Mutating a nanobody against an AroM family protein

The target is an AroM family protein from Sutterella wadsworthensis.

Target sequence: MKKFATLTIGQAPRPDLAPVFNAIAPAGTEVVHAGCLDGLTKAEVDKQFAPVESEGLLTSRMLDGTAVVLGKSAVRKALQEKIHQLEKAGCSPIVLLCTGEFEGLTTEKVRLIEPDRLLPPVFAALLNPLQVGVMVPLIEQAQSELNKWRGSCKDGRLIES

Starting nanobody, numbered sequentially along the chain like the target: QVQLVESGGGLVQAGDSLTLSCAASGRTSDIIAVGWFRQHPGKEREFVASILWEGGKTYYADSVKGRFTISRDDVKNMVYLQMNSLKPEDTAVYYCAAIVEPDELNSARGYDYWGQGTQVTVSS

This is the structural model for those sequences.
């Protein structure tokens, strides 16, 4: 059985995105939704993800709606651990649902998809094994980012997307 | 949709105090945090302070710790920035901003909605 994973810095499943990924999964494909804060209480999150001096801070919502603030260094470590766990569980690809940039994340054999690092057309193409038509909501979000760049490169509509 | 309106800016002397206000309206139940940023002439917006909408936990840039206090009036959906012991280097346009989609707390990139800004000028 093929598996692919989504990975959030918060708690999975993300109620806004998990149904989209569940709906587009081909027959015989398992979708695994994972999060860095899975199974943790607010007290455990506040302890384990406490910010260190002068680093970037991230907000997240736990599944119960509680907002938490996370140190970016602790999140990066947790993301890397989860990526390795998902790789060992046979997940490929792994889609990061992160809104921040995290340097140095690695995998051995799986495609790591980091939407924040890709132009929207490249992101859509990397999901090529999935049905392109069912990716329309992600393409629409990508169109918003493309529109920001159209003003500075009018010939950039050369892509004819 | 969230709308933010700043007020309270002006010209003050070094050492003076000033309080900025930010009125939030619209879908304020979606707000995760409200923050204050400032922009010096020719520079990018920099983080000043932020407050979580629920629970009221606060965060400050090192440059303003001990001098500035961020607070919230839950009933009025107002966020305040009390600025004490003002210095000429605090001169900037101050912006109120809100996070609705989880993102970075101490970076302008992480904020979804922005006010129009209010000028603070501190003369020596």
């Amino acid at each position: 059985m093929k598996k692919f994973a989504t990975l959030t810095i918060g708690q999975a499943p993300r109620p806004d995105l998990a149904p989209v990924f569940n709906a587009i999964a081909p027959a015989g494909t398992e979708v695994v939704h994972a999060g860095c804060l899975d199974g943790l209480t607010k007290a455990e999150v506040d302890k384990q993800f406490a910010p260190v001096e002068s680093e970037g801070l991230l907000t997240s919502r736990m599944l119960d709606g509680t907002a938490v603030v996370l140190g970016k260094s602790a999140v990066r470590k947790a993301l890397q651990e989860k990526i390795h766990q998902l790789e060992k569980a046979g997940c490929s690809p792994i889609v990061l649902l992160c809104t921040g940039e995290f340097e140095g994340l690695t995998t051995e054999k799986v495609r790591l998809i980091e939407p924040d690092r890709l132009l929207p057309p490249v992101f859509a193409a990397l999901l090529n094994p999935l049905q392109v038509g069912v990716m329309v909501p992600l393409i629409e979000q990508a169109q918003s980012e493309l529109n920001k760049w159209r003003g500075s490169c009018k010939d950039g509509r050369l892509i004819e997307s | 949709q969230v709308q933010l309106v700043e007020s309270g800016g002006g010209l003050v002397q070094a050492g003076d105090s000033l309080t900025l206000s930010c009125a939030a309206s619209g879908r304020t139940s979606d707000i995760i945090a409200v923050g204050w940023f400032r922009q010096h002439p020719g520079k990018e917006r920099e983080f000043v302070a932020s407050i979580l909408w629920e629970g009221g936990k606060t965060y400050y840039a090192d440059s303003v710790k001990g001098r500035f206090t961020i607070s919230r009036d839950d009933v009025k959906n107002m966020v305040y920035l009390q600025m004490n012991s003002l210095k000429p280097e605090d001169t900037a346009v101050y912006y109120c901003a809100a996070i609705v989609e989880p993102d970075e707390l101490n970076s302008a990139r992480g904020y979804d909605y922005w006010g129009q800004g209010t000028q603070v000028t501190v003369s020596s």

All structures and binding outcomes here are computer predictions, and none has been measured.

The first candidate combines I31Q in CDR1 with N106V in CDR3. The binder's Ile31 only grazes target Arg61, while its Asn106 hydrogen-bonds to the backbone of target Glu55 and Leu57 and rests against Gly56 and Leu57. Owing to this pair, the predicted complex weakens sharply. Gln31 still just grazes Arg61, but Val106 makes only faint contact with Gly56 and Leu57. Valine has no amide to offer the target's backbone, so the lost hydrogen bonds are the likelier cause.

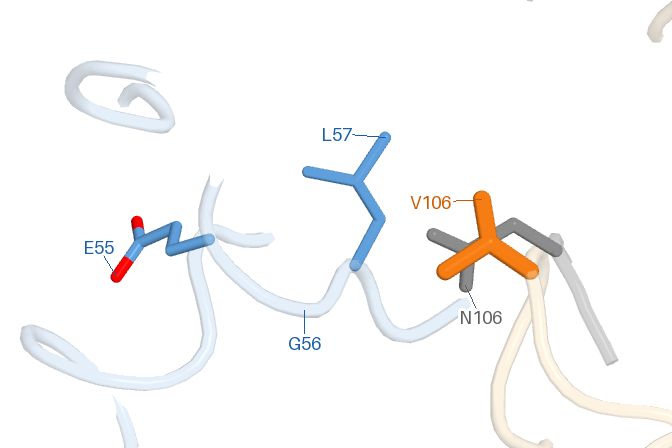
N106V beside target Glu55, Gly56 and Leu57, with the old side chain gray, the new one orange and target residues blue. The close-ups each come from a single predicted structure, whose polar contacts are dashed; a bond that most other predictions lack is treated as absent in the text.

Next come I32W and N106F, again on the starting design. Ile32 in CDR1 lies against target Thr59 and Arg61, and Asn106 holds the backbone around Gly56. Here's what they do to this binder: they lower predicted affinity drastically. No reliable pose emerges, so there are no new contacts to read. Both rings may be too bulky, and phenylalanine cannot replace the amide's hydrogen bonds.

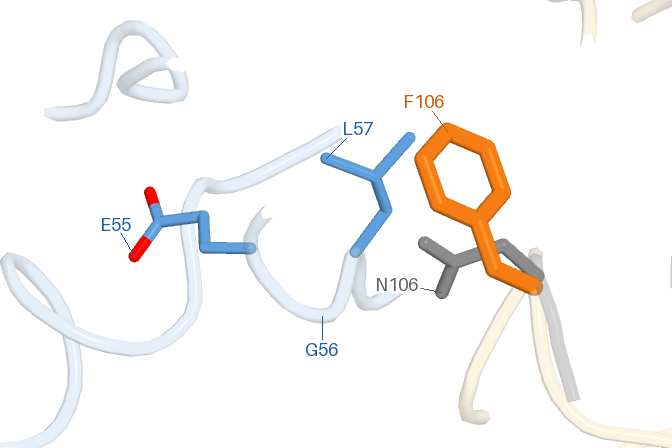
N106F laid onto the earlier design's pose, near target Glu55, Gly56 and Leu57.

D103F, N106D and R109Y all fall in CDR3. Asp103 pairs backbone to backbone with Thr59 on a target strand, Asn106 bonds to the target's backbone nearby, and Arg109 brushes target Thr99 and Asp116. The computed outcome is a severely destabilized complex, with no dependable placement of the binder. Aspartate is close to asparagine in shape but cannot donate a side-chain hydrogen bond, which may matter at 106, although either aromatic mutation could also be responsible.

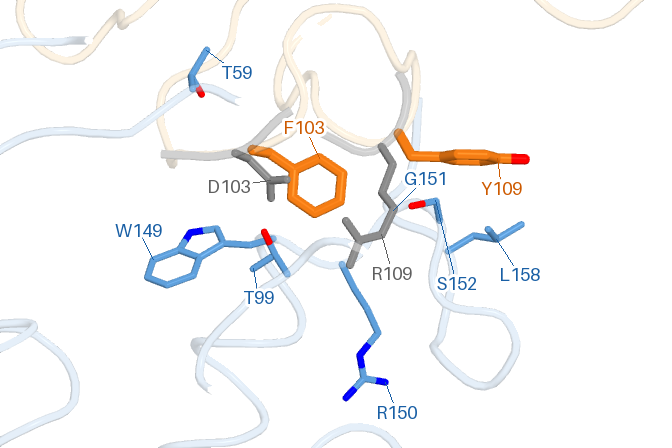
D103F and R109Y, with target residues including Thr59, Thr99 and Trp149.

Another candidate carries S29Y, Y59I and N106L. Ser29 in CDR1 has no lasting contact, Tyr59 in CDR2 covers target Leu57 and Val69, and Asn106 has its bonds to Glu55 and Leu57. It seems from the prediction that this variant binds less strongly than the starting design. Tyr29 skims Arg61, Ile59 and Leu106 pack only against Leu57, and the binder's Asp103 loses a hydrogen bond to Thr59. The binder's Ile32, Ile99 and Pro102 gain packing on target Ser60, Thr59 and Ile9 respectively, but that apparently cannot make up for the losses.

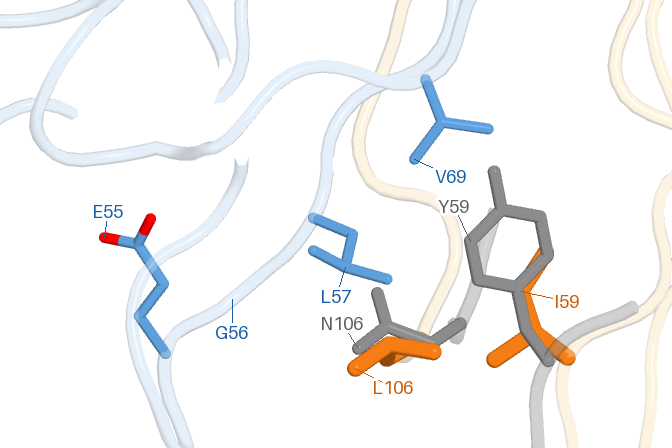
N106L and Y59I, with target Glu55, Gly56, Leu57 and Val69.

Now take E104Y with N106W. The binder's Glu104 leans on target Leu58 and forms a salt bridge with Lys72 in a target helix, while Asn106 ties down the neighboring loop. After these mutations, the binder is expected to hold on far more loosely than the starting design does. Its position is too uncertain to assign contacts. Every candidate that replaces Asn106 has fared worse, which casts suspicion on the tryptophan and says little about Tyr104 itself.

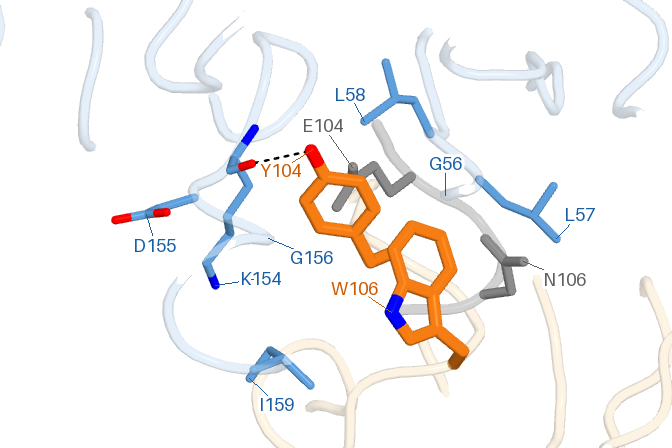
E104Y and N106W, with target residues including Gly56, Leu57, Leu58 and Lys154.

I99F and R109W enlarge two lightly engaged CDR3 residues: Ile99 just reaches target Thr59, and Arg109 brushes target Thr99 and Asp116. In short, predicted binding goes down. Phe99 does pack against Thr59, but Trp109 finds no stable partner and the binder shifts. Extra hydrophobic bulk may be a poor match for these polar target residues.

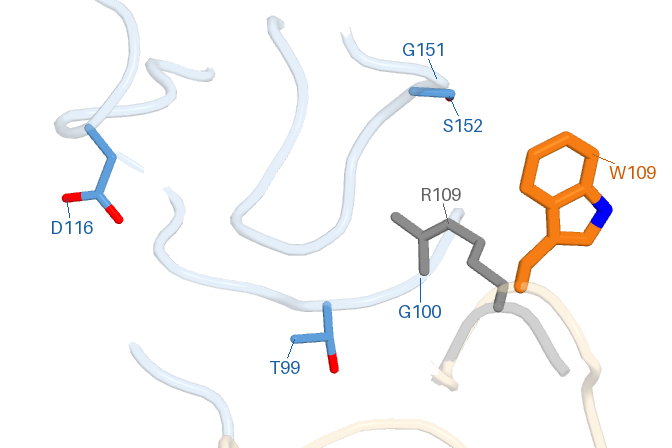
R109W, with target Thr99, Gly100, Asp116, Gly151 and Ser152.

L105W is tried together with N106V. The binder's Leu105 pairs its backbone with target Leu57 and sets its side chain against Leu57, Thr59 and Val69, right beside the Asn106 hydrogen bonds. Owing to the two mutations, the modelled complex weakens. The nanobody adopts a different pose, with Trp105 against target Pro15 and Leu63, and Val106 faintly touching Arg14, Ser60 and Arg61. Changing both neighbors probably removes too much of what keeps CDR3 aligned with the strand.

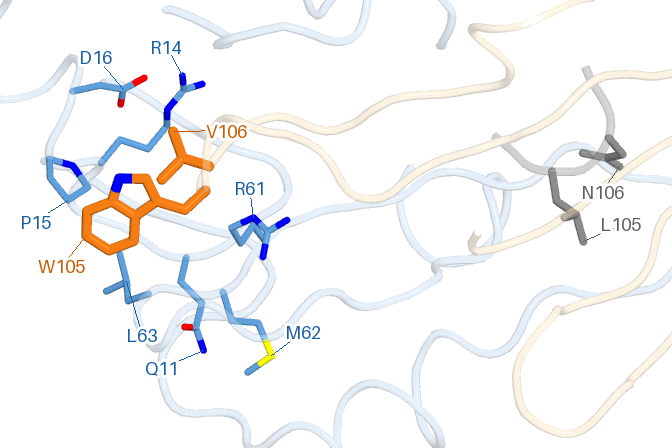
L105W and N106V, with the old binder laid onto the new pose near target Arg14, Pro15, Arg61 and Leu63.

The following candidate is I99N with R109K, still on the starting design, where Ile99 has only a glancing contact with target Thr59 and Arg109 with target Thr99 and Asp116. Here's what the pair does: it raises predicted affinity. Asn99 hydrogen-bonds to Thr59, and Lys109 forms a salt bridge with Glu101 in a target loop. Each has plausibly traded a marginal contact for a complementary polar one, though their shares cannot be separated. Both carry forward in the best design so far.

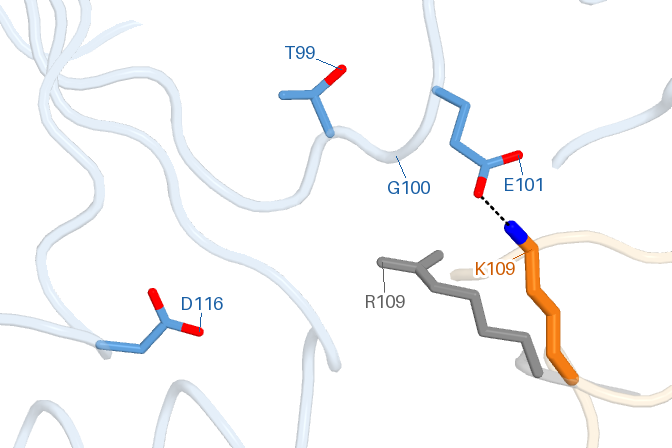
R109K, with target Thr99, Gly100, Glu101 and Asp116.

On that background come S29M and Y111F. Here the binder's Ser29 lightly touches target Arg61, and Tyr111 in CDR3 lightly touches target Lys154. The predicted outcome is strong destabilization of the complex. Met29 has no persistent contact, Phe111 still skims Lys154, and the binder's Asn99 loses its hydrogen bond to Thr59. An indirect effect on loop shape is possible, but the contacts hardly explain so large a drop.

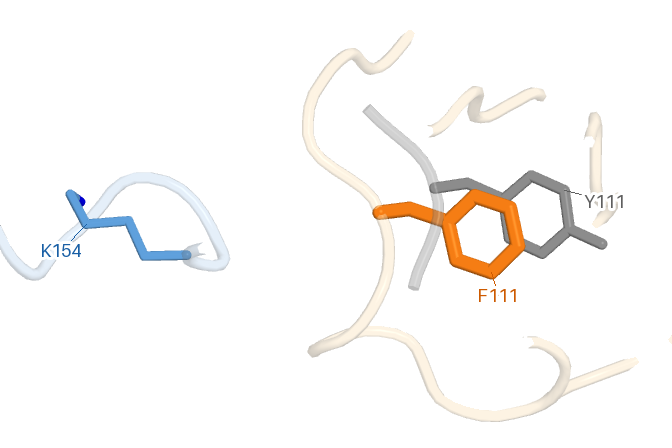
Y111F beside target Lys154.

N99Q and D103N alter two binder residues that hydrogen-bond to target Thr59. Asp103 does so through its backbone, and in this design also forms a salt bridge with target Lys154. It seems this variant binds more strongly in the model than the best design so far. Gln99 and Asn103 both keep their bonds to Thr59, while Lys154 loses its salt bridges to binder positions 103 and 112. Those bridges are evidently dispensable. Glutamine's longer reach or the reduced negative charge might help, but the contacts do not reveal why. Both mutations are kept.

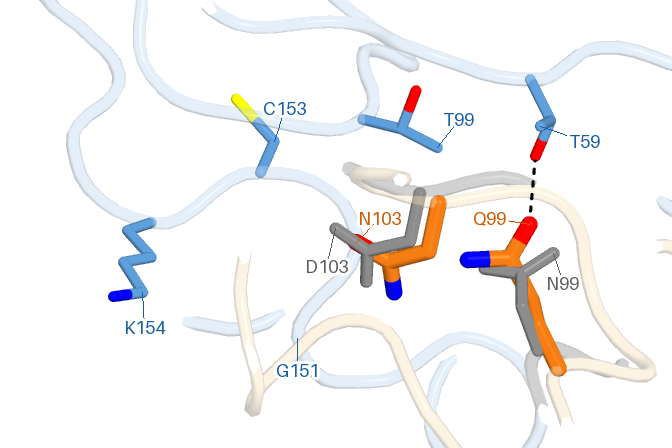
D103N and N99Q, with target residues including Thr59, Thr99 and Lys154.

N103K and L105S change the residues that pair with the target strand, Asn103 at Thr59 and Leu105 at Leu57. Leu105 also packs against Leu57, Thr59 and Val69. After these mutations, the modelled binder holds on much more loosely than the best design so far. The backbone hydrogen bonds survive at both positions, but Ser105 loses the leucine's packing. That suggests strand pairing needs hydrophobic support, though the positive charge of Lys103 may also contribute.

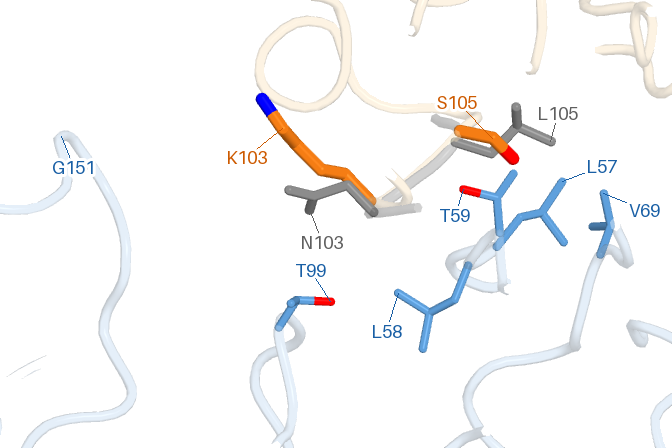
N103K and L105S, with target residues including Leu57, Leu58, Thr59 and Val69.

Then there is Y59W with Q99L. The binder's Tyr59 sits on target Leu57 and Val69, and its Gln99 hydrogen-bonds to target Thr59. The direction of predicted binding is downward. Trp59 covers the same residues as tyrosine, whereas Leu99 loses the bond and scarcely reaches Thr59. Position 99 is the likelier cause, since the amides there have accompanied gains and the hydrophobic replacements losses.

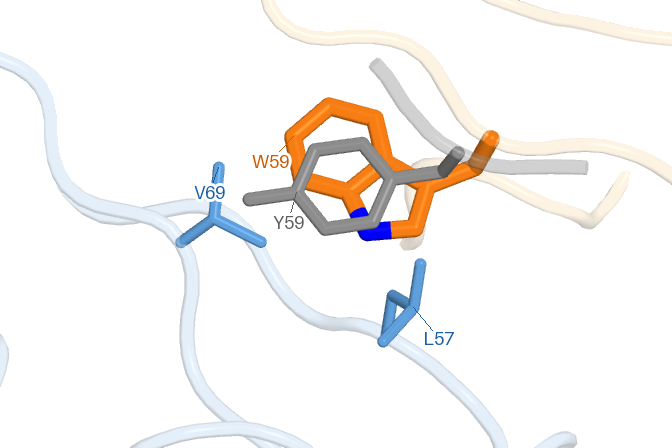
Y59W, with target Leu57 and Val69.

I31L, L52E and E104Y span all three CDRs. Ile31 has no steady partner at this stage, Leu52 packs against target Val69, and Glu104 contacts target Leu58 and Gly100 and forms its salt bridge with Lys72. Owing to this set, the predicted complex strengthens, and all three join the best design so far. Leu31 remains unengaged and Glu52 still rests on Val69. Tyr104 lies against target Gly56, Leu58, Lys72 and Glu101, hydrogen-bonding to the last two. Elsewhere, the binder's Ile32 reaches target Ala67 and its Val100 backbone bonds to Arg61.

Tyrosine looks like the main contributor, with a ring for packing and a hydroxyl for the charged residues, although it is not tested alone. Its earlier appearance was alongside N106W, which may have masked its value.

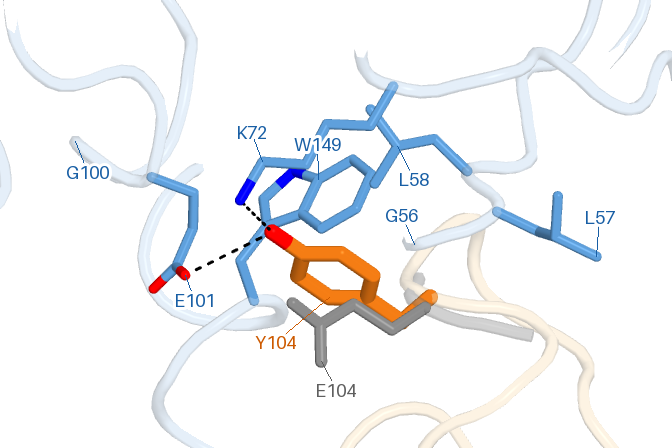
E104Y, with target residues including Gly56, Leu58, Lys72 and Glu101.

Y59R, Y104W and Y113L replace three binder tyrosines. Tyr59 covers target Leu57 and Val69, Tyr104 packs around Leu58 and bonds to Lys72 and Glu101, and Tyr113 in CDR3 has no regular contact. Here's what they do to the binder: they lower its computed affinity. The pose shifts, Arg59 keeps only Leu57, and Leu113 stays unengaged. Trp104 packs broadly and bonds to the backbone of target Ser152, but gives up the tyrosine's hydrogen bonds. The binder's framework Asp62 also loses its bond to target Ser54, and Asn106 lets go of Glu55 and Gly56. The larger ring may be nudging these anchors out of place.

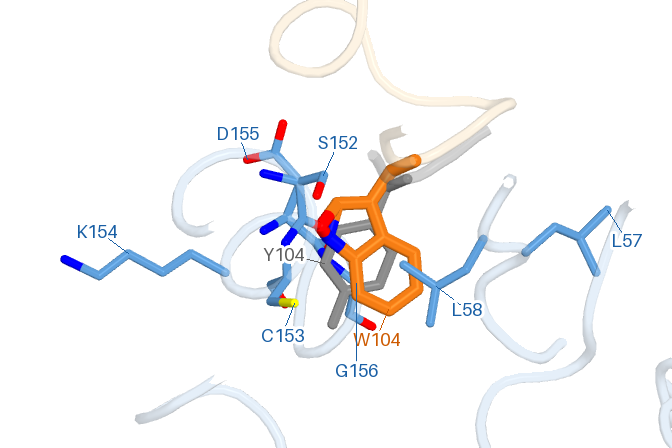
Y104W, with target residues including Leu57, Leu58 and Ser152.

I32E and Y59K put charges at two packing positions. The binder's Ile32 contacts target Thr59, Arg61 and Ala67, and its Tyr59 contacts Leu57 and Val69. The outcome in the model is a greatly destabilized complex, without a trustworthy pose. Glutamate might look like a partner for Arg61, but stripping hydrophobic cover from both sites probably costs more than any such attraction could repay.

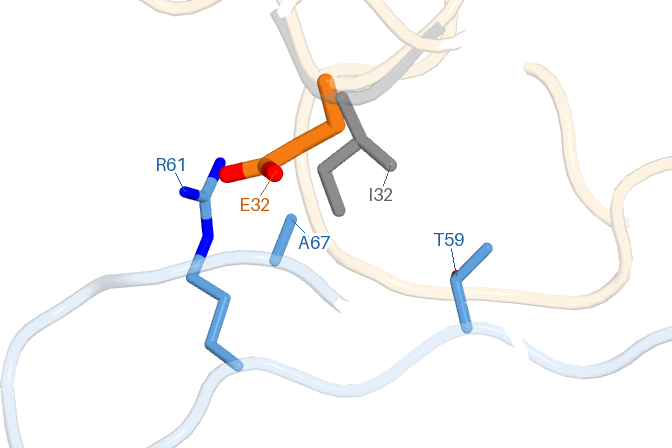
I32E laid onto the earlier design's pose, near target Thr59, Arg61 and Ala67.

V100T and G110S add hydroxyls to CDR3. Val100 bonds to target Arg61 through its backbone, and Gly110 makes no consistent contact. It seems this variant is predicted to bind less strongly than the best design so far. Thr100 keeps the bond and Ser110 stays unengaged, but the pose shifts and the binder's Glu52 comes close to target Asp46. Repulsion between those acids or altered loop geometry could explain the loss.

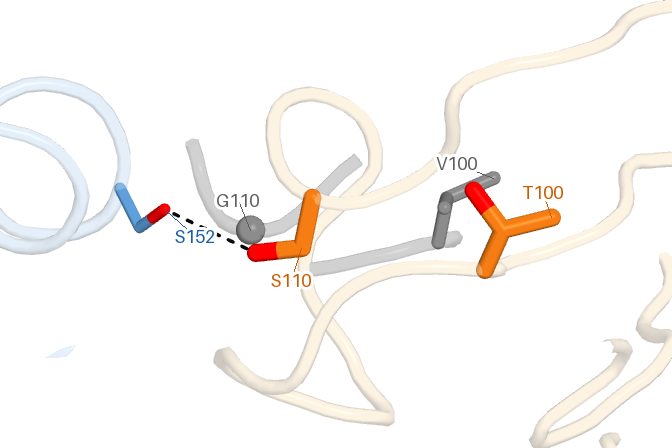
V100T and G110S, with target Ser152.

E52Y and P102W introduce large rings where Glu52 in CDR2 meets target Val69 and Pro102 in CDR3 meets target Ser60. After these mutations, the binder is expected to grip far more loosely than the best design so far. Tyr52 packs on target Thr59, Ala67 and Val69 and bonds to the backbone of Val68, while Trp102 spreads over Thr59, Ser60, Arg61 and Ala67. However, the pose shifts, the binder's Asp30 loses its backbone bond to Arg61, and Ile32 leaves Arg61 and Ala67. The rings probably crowd out CDR1, and losing proline may loosen CDR3.

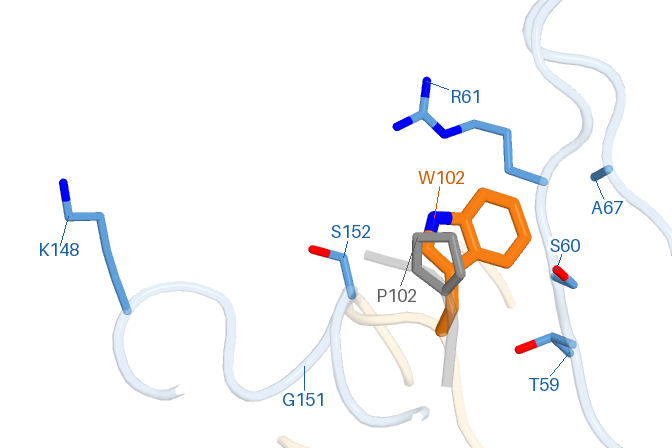
P102W, with target residues including Thr59, Ser60, Arg61 and Ala67.

The best design overall carries I31L, L52E, I99Q, D103N, E104Y and R109K. It is predicted to bind far better than the starting nanobody, with a confidently modelled interface.

Final sequence: QVQLVESGGGLVQAGDSLTLSCAASGRTSDLIAVGWFRQHPGKEREFVASIEWEGGKTYYADSVKGRFTISRDDVKNMVYLQMNSLKPEDTAVYYCAAQVEPNYLNSAKGYDYWGQGTQVTVSS

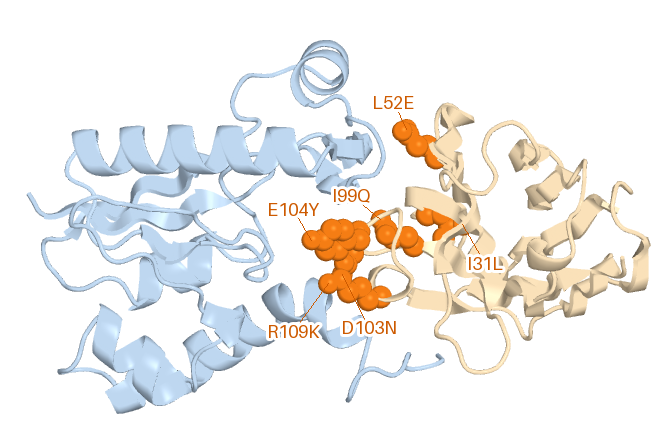
The whole final complex, with the target pale blue, the binder pale orange and side chains that differ from the start as orange spheres.

What the predictions favor is a CDR3 laid along the target strand from Leu57 to Arg61, pairing through the backbone of binder positions 103 and 105. Position 103 accepts aspartate or asparagine, while 105 does best as leucine, against target Leu57, Thr59 and Val69. Asn106 supplies an amide for the backbone of target Glu55 and Leu57, and every candidate replacing it fares worse. The model also favors an amide at 99 for target Thr59, tyrosine at 104 between target Leu58, Lys72 and Glu101, and lysine over an aromatic at 109.

Around that core, the predictions favor keeping the binder's Ile32 and Tyr59 for packing, Pro102 against Ser60, the backbone bonds from Asp30 and Val100 to Arg61, and Asp62 bonded to Ser54. They argue against charges at 32 and 59, a small polar residue at 105, and bulky rings that add contact while displacing existing anchors. Since every candidate combines mutations, these preferences for individual positions remain inferences.